Engineer: The target is the phosphocarrier protein HPr from Fibrobacterota.

Target sequence: MITKIFTVSNKLGIHARPAGMIVDITGQAKSDVSIVFEGSKANAKSILNVMMLAIPAGSEVKFEIDGDDEELVVQQLEKLFDDHFNEEPC

Starting minibinder: QSRPLRTVKLMRRLAEERGFYELAQFLEALIKAYEDFVEYGEGVLIVGGRPFAIDDDAFEIIADHFAKEFYNNHRDDPLAKLILDLWRAAQ

Backbone model:
């Protein structure tokens, strides 16, 4: 299992488009993937569960990734967060 | 009405007919939010008690992921495959 913390650096936070981009990665994963924000934990393979966390810009969010492809999933998520979901950065 | 919107309306009807009432209820809310966007330039979907703006992109992203997730979670039900196929054909 890998635990990784990312910062949400796009101006609008995790609305439908970033949530969809996360699920595009996690939905293809063999690993179990959880996203944790402010004590709430959600299945990161469900767009509605990700959206319900309502993660604003500037937040730290934790992913818990457990499975055979966990290192690849972390790398893909790192790039996504580093690129600010291809949206305007904060 | 657009082809993606007609398709999601069909998805809602099929879900309701097969007893997937929570799915049908969610799709009805998504349809309403998108129709408000088309008519008034503003549409809002409530998810977990929080408002999310619905435009053309959000509508298609949410519908696409929902069709895929529903299929992945209900592989034994032919309705799930039908919904995904209808959605993909409308793209």
């Amino acid at each position: 299992m890998i635990t990784k913390i990312f910062t949400v650096s796009n101006k609008l936070g995790i609305h439908a488009r970033p949530a969809g981009m996360i699920v595009d990665i996690t939905g293809q994963a063999k690993s179990d993937v959880s996203i944790v924000f402010e004590g709430s934990k959600a299945n990161a393979k469900s767009i509605l569960n990700v959206m319900m966390l309502a993660i604003p810009a500037g937040s730290e969010v934790k992913f818990e990734i457990d499975g055979d492809d966990e290192e690849l999933v972390v790398q893909q998520l790192e790039k996504l967060f580093d690129d600010h979901f291809n949206e305007e950065p904060c | 009405q657009s082809r993606p919107l007609r398709t999601v309306k069909l998805m809602r009807r099929l879900a309701e007919e097969r007893g997937f009432y929570e799915l049908a209820q969610f799709l009805e809310a998504l349809i309403k939010a998108y129709e408000d966007f088309v008519e008034y330039g503003e549409g809002v979907l409530i998810v977990g008690g929080r408002p999310f703006a619905i435009d053309d992109d959000a509508f298609e992203i949410i519908a696409d992921h929902f069709a895929k997730e529903f299929y992945n979670n209900h592989r034994d039900d032919p309705l799930a495959k039908l919904i995904l196929d209808l959605w993909r054909a409308a793209q």

Analyst: Every structure and binding outcome here comes from prediction, not measurement.

Engineer: Would you expect Phe52 to Met, together with Glu69 to Lys, to help this binder engage the target?

Analyst: No, the pair should hinder engagement. On binder strand 2, Phe52 lies against target His15 and Met51, whereas methionine meets target Leu48, Met51 and Met52. On helix 3, Glu69 touches target Ser46 and hydrogen-bonds to the Ile47 backbone, while lysine finds no lasting partner. The binder also shifts, and its His65 loses a hydrogen bond to the target's Gly20 backbone. Neither swap can be blamed alone.

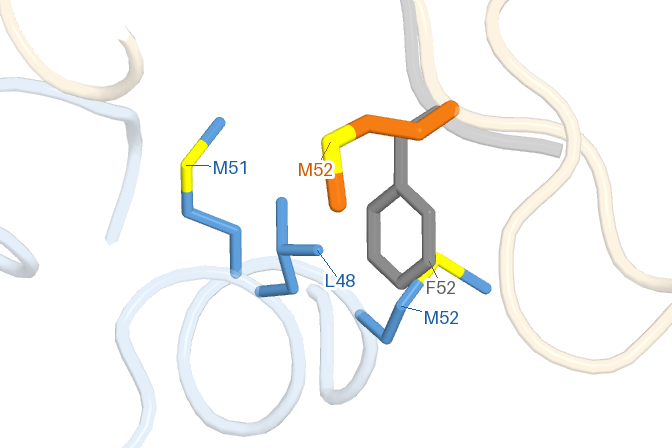
Phe52 to Met, with the old binder laid onto the new pose, shows the old side chain in gray, the new in orange and target Leu48, Met51 and Met52 in blue. Each close-up shows one of several predicted models, with close polar atoms joined by dashes; a bond that most other predictions lack is treated as absent in the text.

Engineer: How does the Arg50 to His mutant stack up against the starting design?

Analyst: Far ahead on predicted binding, so it becomes the working design. Both side chains rest against target Ala54 from strand 2, so the contacts don't explain the gain. A compact, mostly neutral ring may suit this target loop better than a long, charged chain.

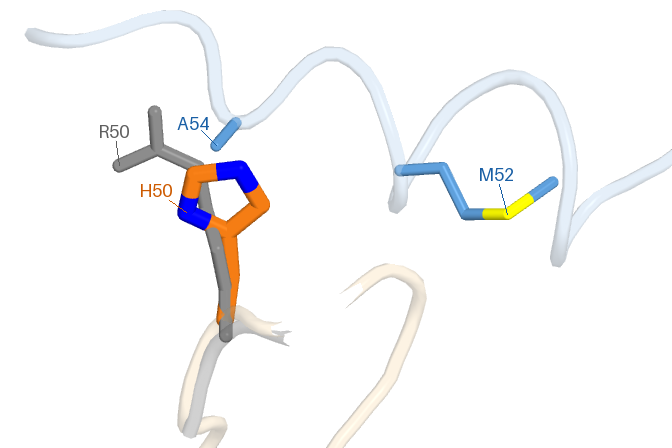
Arg50 to His is shown with target Met52 and Ala54.

Engineer: Is Gly48 to Ile harmful or helpful to the complex?

Analyst: Very harmful, by prediction. This binder loop glycine only grazes target Met52. Isoleucine settles against it, and binder Glu69 gains a hydrogen bond to target Ser46, but binder Val47 loses target Met51. Glycine allows backbone shapes that isoleucine resists, which this loop may need.

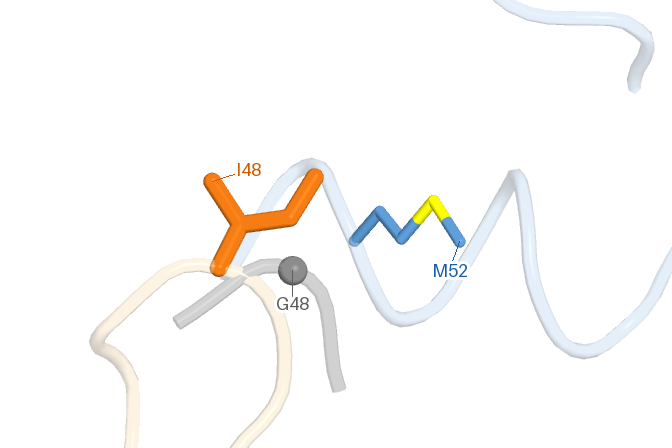
Gly48 to Ile is shown with target Met52.

Engineer: Is the His50 to Met mutant predicted to be the better binder?

Analyst: No, it is predicted to be much worse. Methionine still touches target Ala54, so the contact alone offers no explanation. Its flexible chain may reproduce histidine's shape and polarity poorly.

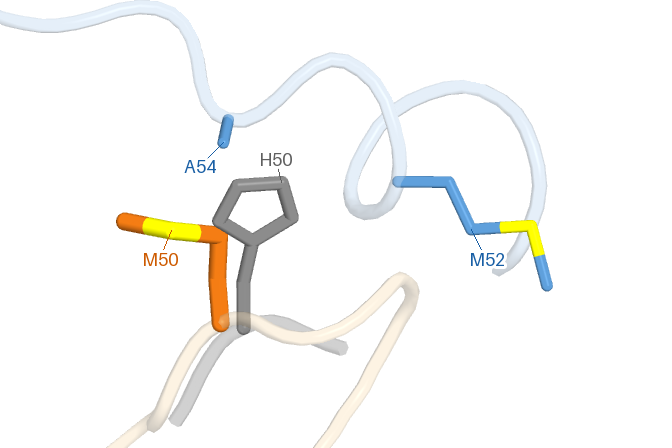
His50 to Met appears with target Met52 and Ala54.

Engineer: Would you expect Ile61 to Tyr to help engagement?

Analyst: No, it should hinder it severely. Ile61, on helix 3, leans against target Arg17, and the mutant cannot be placed reliably on the target. The large ring may not fit beside that target helix, though there are no trustworthy new contacts to confirm this.

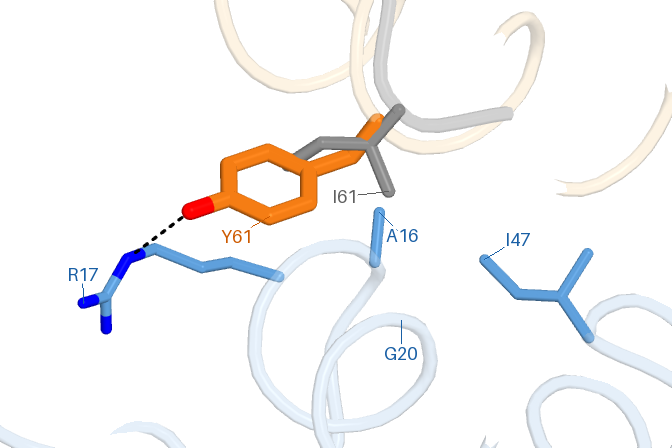
Ile61 to Tyr appears with target Ala16, Arg17, Gly20 and Ile47.

Engineer: How does Glu69 to Asn compare with the working design?

Analyst: It falls far behind in the predictions. Glutamate sits against target Ser46 and hydrogen-bonds to the Ile47 backbone, while the mutant has no dependable bound arrangement. Asparagine is shorter and uncharged, so it may be unable to keep that anchor.

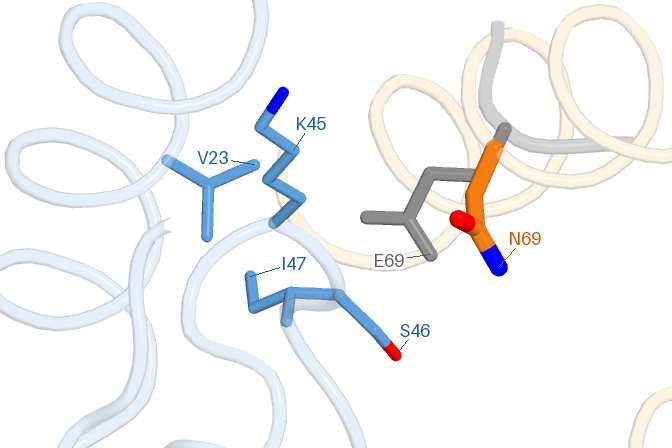
Glu69 to Asn is drawn with target Val23, Lys45, Ser46 and Ile47.

Engineer: Does Phe52 to Ala harm or help the complex?

Analyst: It is expected to do great harm. In the working design, the ring spans target His15, Met51 and Ala54, whereas alanine hardly reaches Met51. Removing the ring probably leaves a largely nonpolar patch uncovered.

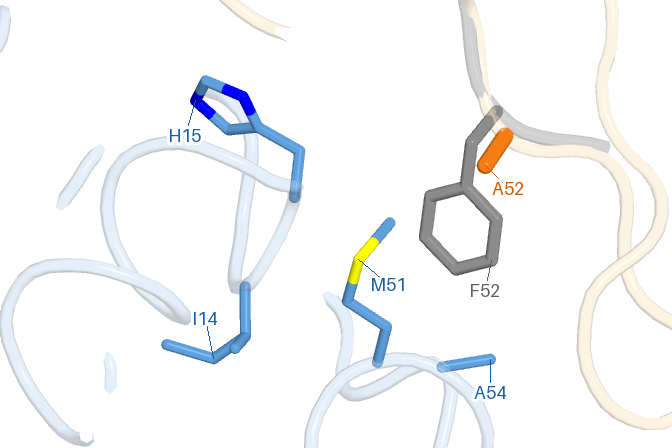
Phe52 to Ala is drawn with target Ile14, His15, Met51 and Ala54.

Engineer: Is Ile61 to Thr predicted to give a better binder?

Analyst: No, a far worse one is predicted. Isoleucine's contact with target Arg17 gives way to faint brushes with Ala16, Gly20 and Ile47. Threonine is similarly branched but smaller and more polar, and likely covers the nonpolar stem of the arginine less well.

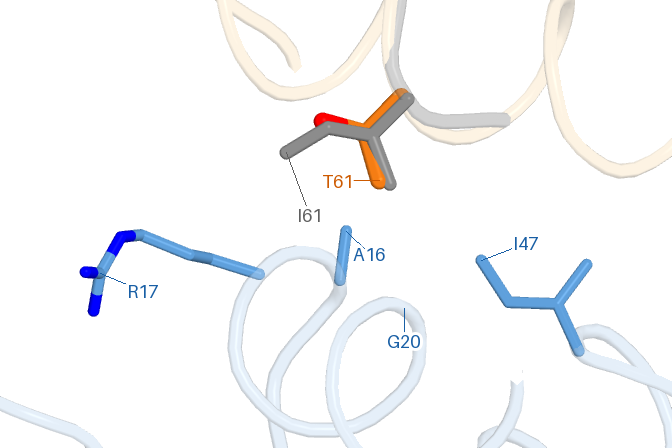
Ile61 to Thr is shown with target Ala16, Arg17, Gly20 and Ile47.

Engineer: Should His50 to Tyr help the binder engage?

Analyst: No, it should be a major hindrance. Either ring meets target Ala54, leaving the cause unclear. Aromatic character alone seems insufficient, and tyrosine may simply be too large.

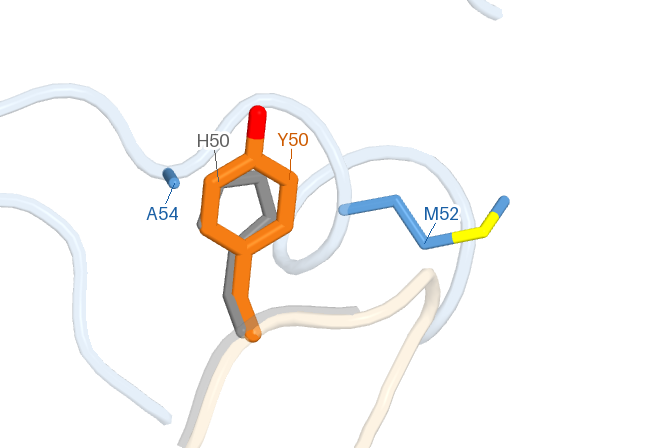
His50 to Tyr is shown with target Met52 and Ala54.

Engineer: Where does the Glu69 to Thr mutant stand against the working design?

Analyst: A long way behind on modelled binding. Its placement is too uncertain to say what replaces glutamate's contacts with target Ser46 and Ile47. Like asparagine, threonine can form hydrogen bonds, but it may lack the reach or charge needed here.

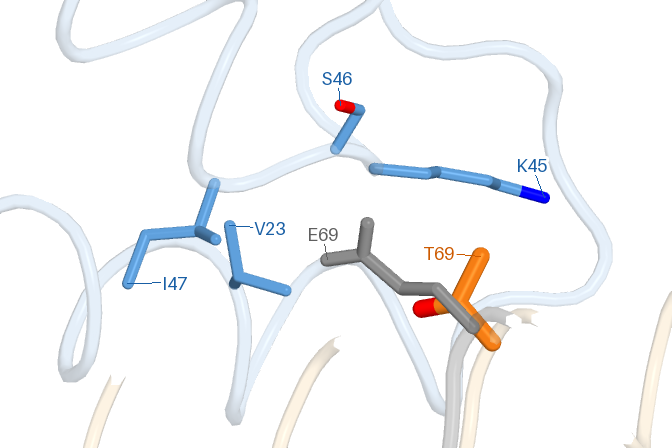
Glu69 to Thr appears with target Val23, Lys45, Ser46 and Ile47.

Engineer: Are Phe26 to Tyr and Phe52 to Leu, taken together, harmful or helpful?

Analyst: Strongly harmful, the predictions say. Beforehand, Phe26 on helix 2 touches target Leu48, and Phe52 covers target His15, Met51 and Ala54. Afterwards, no convincing complex emerges. Adding a hydroxyl near a leucine or losing the broad ring at 52 could each be costly, and this mutant cannot separate them.

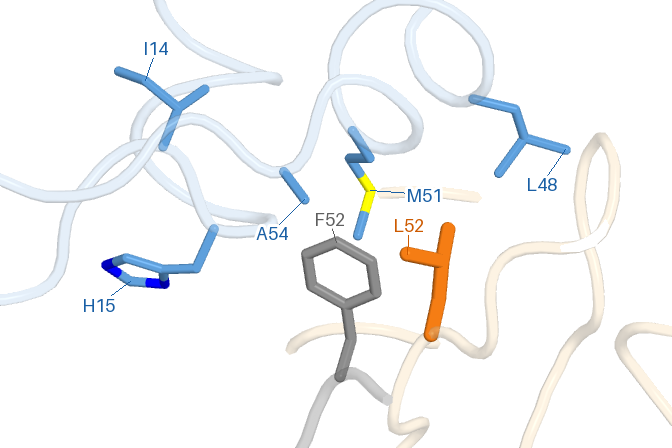
Phe52 to Leu appears with target Ile14, His15, Leu48, Met51 and Ala54.

Engineer: Is the His50 to Glu mutant predicted to bind better?

Analyst: No, it is predicted to bind far worse. The contact with target Ala54 again survives and explains little. Both glutamate and arginine trail histidine, so a full charge may be unwelcome, but the neutral replacements suggest that shape matters too.

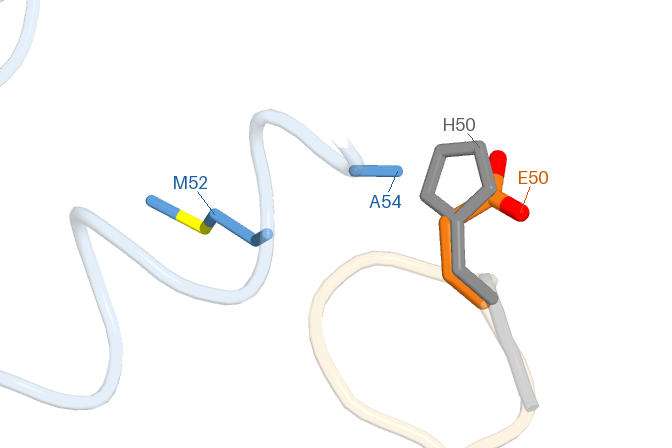
His50 to Glu is drawn with target Met52 and Ala54.

Engineer: Would you expect Asp57 to Glu plus Phe66 to Leu to help engagement?

Analyst: Yes, they should help, and both enter the working design. Just before these swaps, neither helix 3 position holds a stable contact. Glu57, one carbon longer than aspartate, now reaches target Arg17 and forms a salt bridge, while Leu66 nestles against target Leu48. Charge pairing and nonpolar packing are both plausible gains, but their shares are unknown.

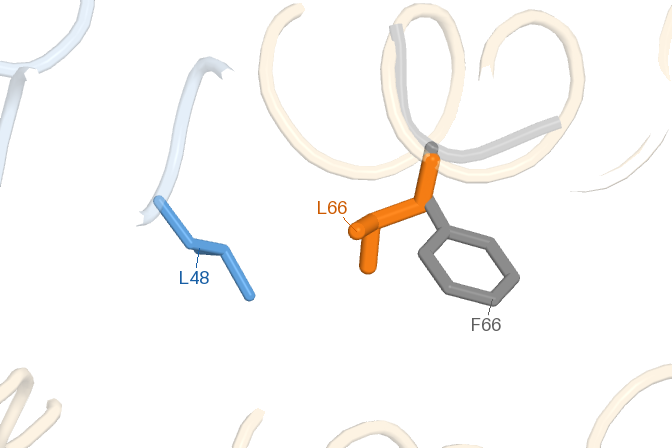
Phe66 to Leu is drawn with target Leu48.

Engineer: How does a mutant with His50 to Val and Glu69 to Ser stack up?

Analyst: Far behind the working design, as computed. Valine keeps the contact with target Ala54, but serine gives up target Ser46 and the hydrogen bond to the Ile47 backbone. Serine is probably too short, although both positions are sensitive on their own and either could drive the loss.

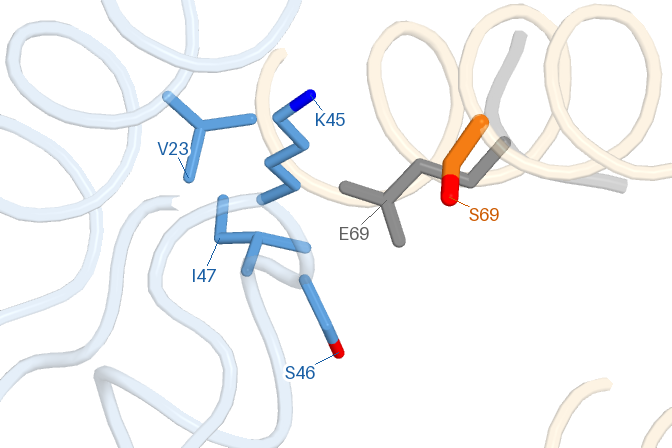
Glu69 to Ser is shown with target Val23, Lys45, Ser46 and Ile47.

Engineer: Is Ile61 to Gln helpful or harmful to the complex?

Analyst: Harmful, by prediction. Where isoleucine rests on target Arg17, glutamine only skims Ala16, Arg17, Gly20 and Ile47. It has enough length, but its polar tip seems a poor substitute for compact hydrocarbon bulk.

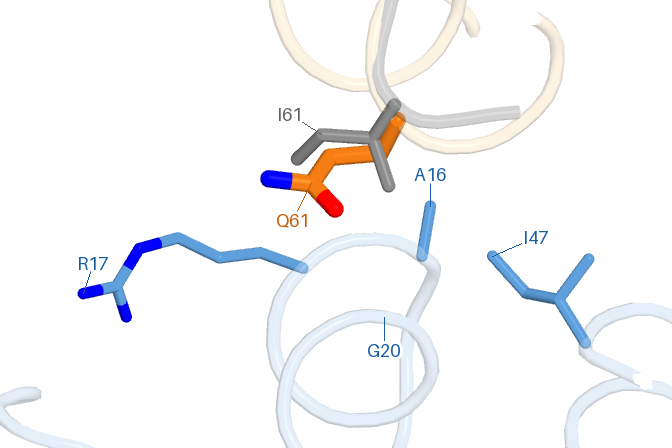
Ile61 to Gln is shown with target Ala16, Arg17, Gly20 and Ile47.

Engineer: Is Ile61 to Phe with Leu66 to Asp predicted to make the better binder?

Analyst: No, the prediction is much worse. The original side chains meet target Arg17 and Leu48 respectively, and the mutant's position on the target is unresolved. The ring could crowd the target helix, and aspartate would set a charge beside a nonpolar leucine, but neither effect is isolated.

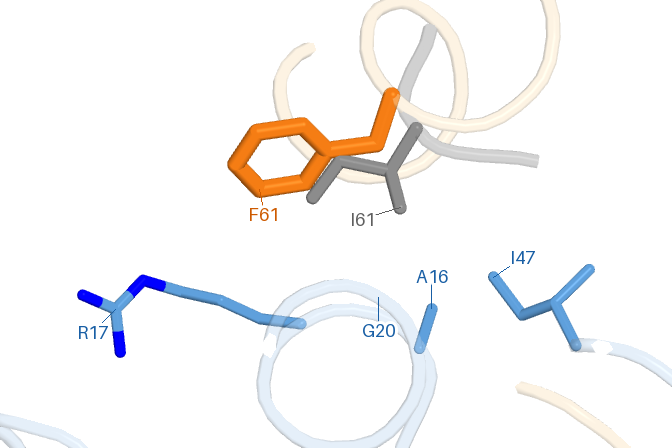
Ile61 to Phe, with the mutant laid onto the earlier design's pose, appears with target Ala16, Arg17, Gly20 and Ile47.

Engineer: Would you expect Glu69 to Trp to help the binder engage?

Analyst: No, it should hinder engagement. Tryptophan keeps the contact with target Ser46 but drops the hydrogen bond to the Ile47 backbone, and binder Leu66 trades target Leu48 for Ile47. Bulk apparently cannot stand in for glutamate's ability to accept a hydrogen bond.

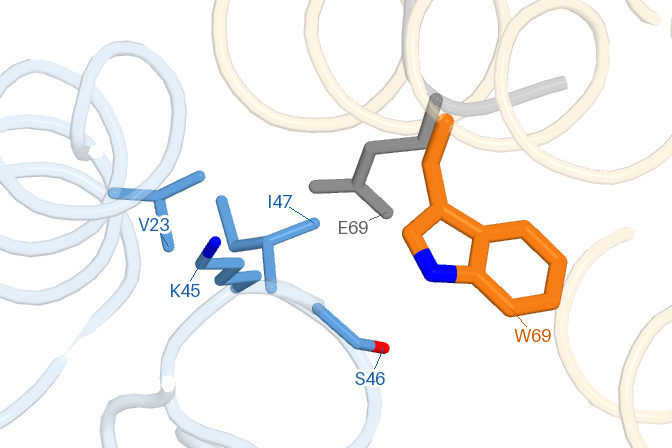
Glu69 to Trp appears with target Val23, Lys45, Ser46 and Ile47.

Engineer: How does Phe26 to Ser fare against the working design?

Analyst: It comes out ahead on predicted binding and is carried forward. Phenylalanine presses against target Leu48, while serine scarcely touches it, so the contacts don't account for the gain. One possibility is that a small residue eases crowding, since binder Val47 and Leu66 also meet that leucine.

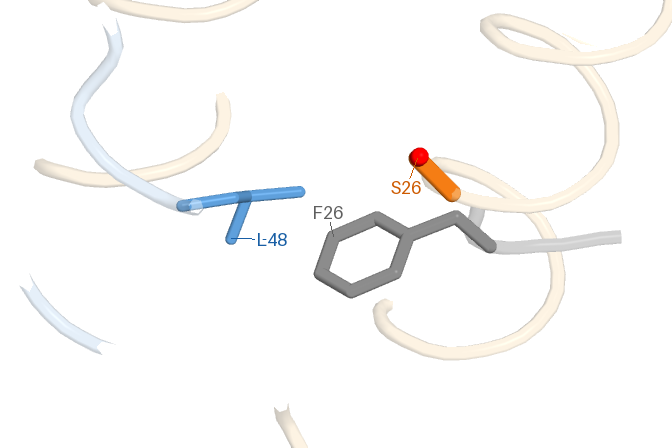
Phe26 to Ser is drawn with target Leu48.

Engineer: Is the Phe52 to Tyr mutant predicted to be the better binder?

Analyst: No, it is predicted to be comparable, so Phe52 stays. Tyrosine retains target His15 and Met51 and adds a hydrogen bond to the Met51 backbone, but loses Ala54. The ring seems to do most of the work, with the gain and loss perhaps cancelling.

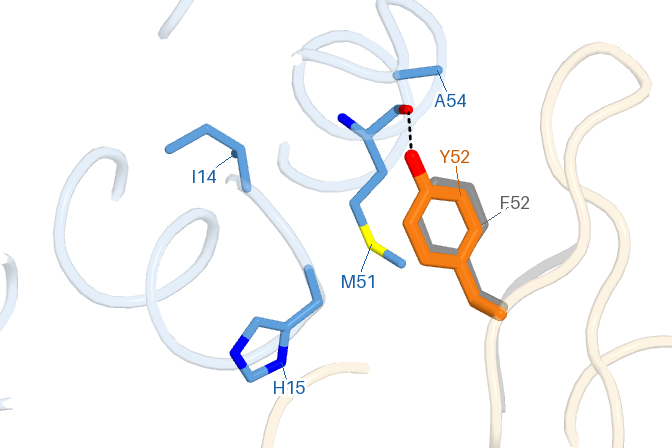
Phe52 to Tyr is drawn with target Ile14, His15, Met51 and Ala54.

Engineer: Which design comes out best overall?

Analyst: The one carrying Phe26 to Ser, Arg50 to His, Asp57 to Glu and Phe66 to Leu. It is predicted to bind far better than the start, and its interface is modelled with confidence.

Its sequence: QSRPLRTVKLMRRLAEERGFYELAQSLEALIKAYEDFVEYGEGVLIVGGHPFAIDDEAFEIIADHLAKEFYNNHRDDPLAKLILDLWRAAQ

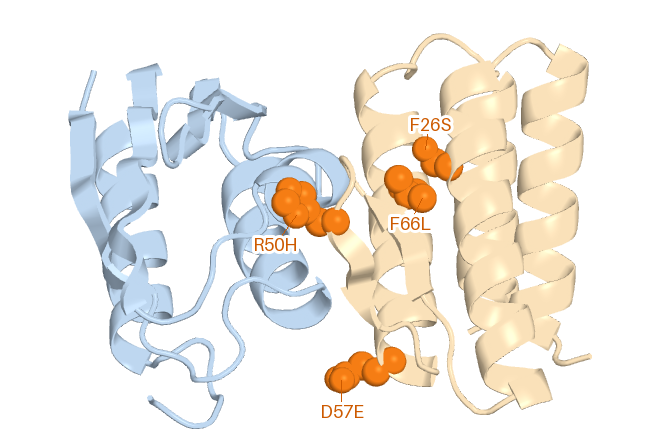
The whole final complex shows the target in pale blue and the binder in pale orange, with side chains that differ from the start as orange spheres.

Engineer: What does this target want from a binder?

Analyst: The predictions favor nonpolar cover over target Leu48, Met51 and Met52, shared among binder Val47, Phe52, Ile62 and Leu66. On the binder's strands, they prefer an aromatic ring at 52, either phenylalanine or tyrosine, and histidine at 50, for reasons the contacts leave open.

Along helix 3, they favor compact, nonpolar Ile61 against target Arg17, with polar anchors around it. Binder His65 hydrogen-bonds to target Asp24 and the Gly20 backbone, and Glu69 reaches the target's Ile47 backbone. Binder Glu57 pairs with target Arg17, though its benefit is seen only together with Leu66. Binder Val47, Ile62 and His65 are never swapped, so their case rests on modelled contacts alone.

The predictions argue against shortening Glu69 or replacing it with tryptophan, putting polar or bulky residues at 61, stripping the ring from 52, and filling the loop at binder Gly48 with isoleucine. They also favor small Ser26 over phenylalanine, so an extra contact is not in itself a reason to keep a larger side chain.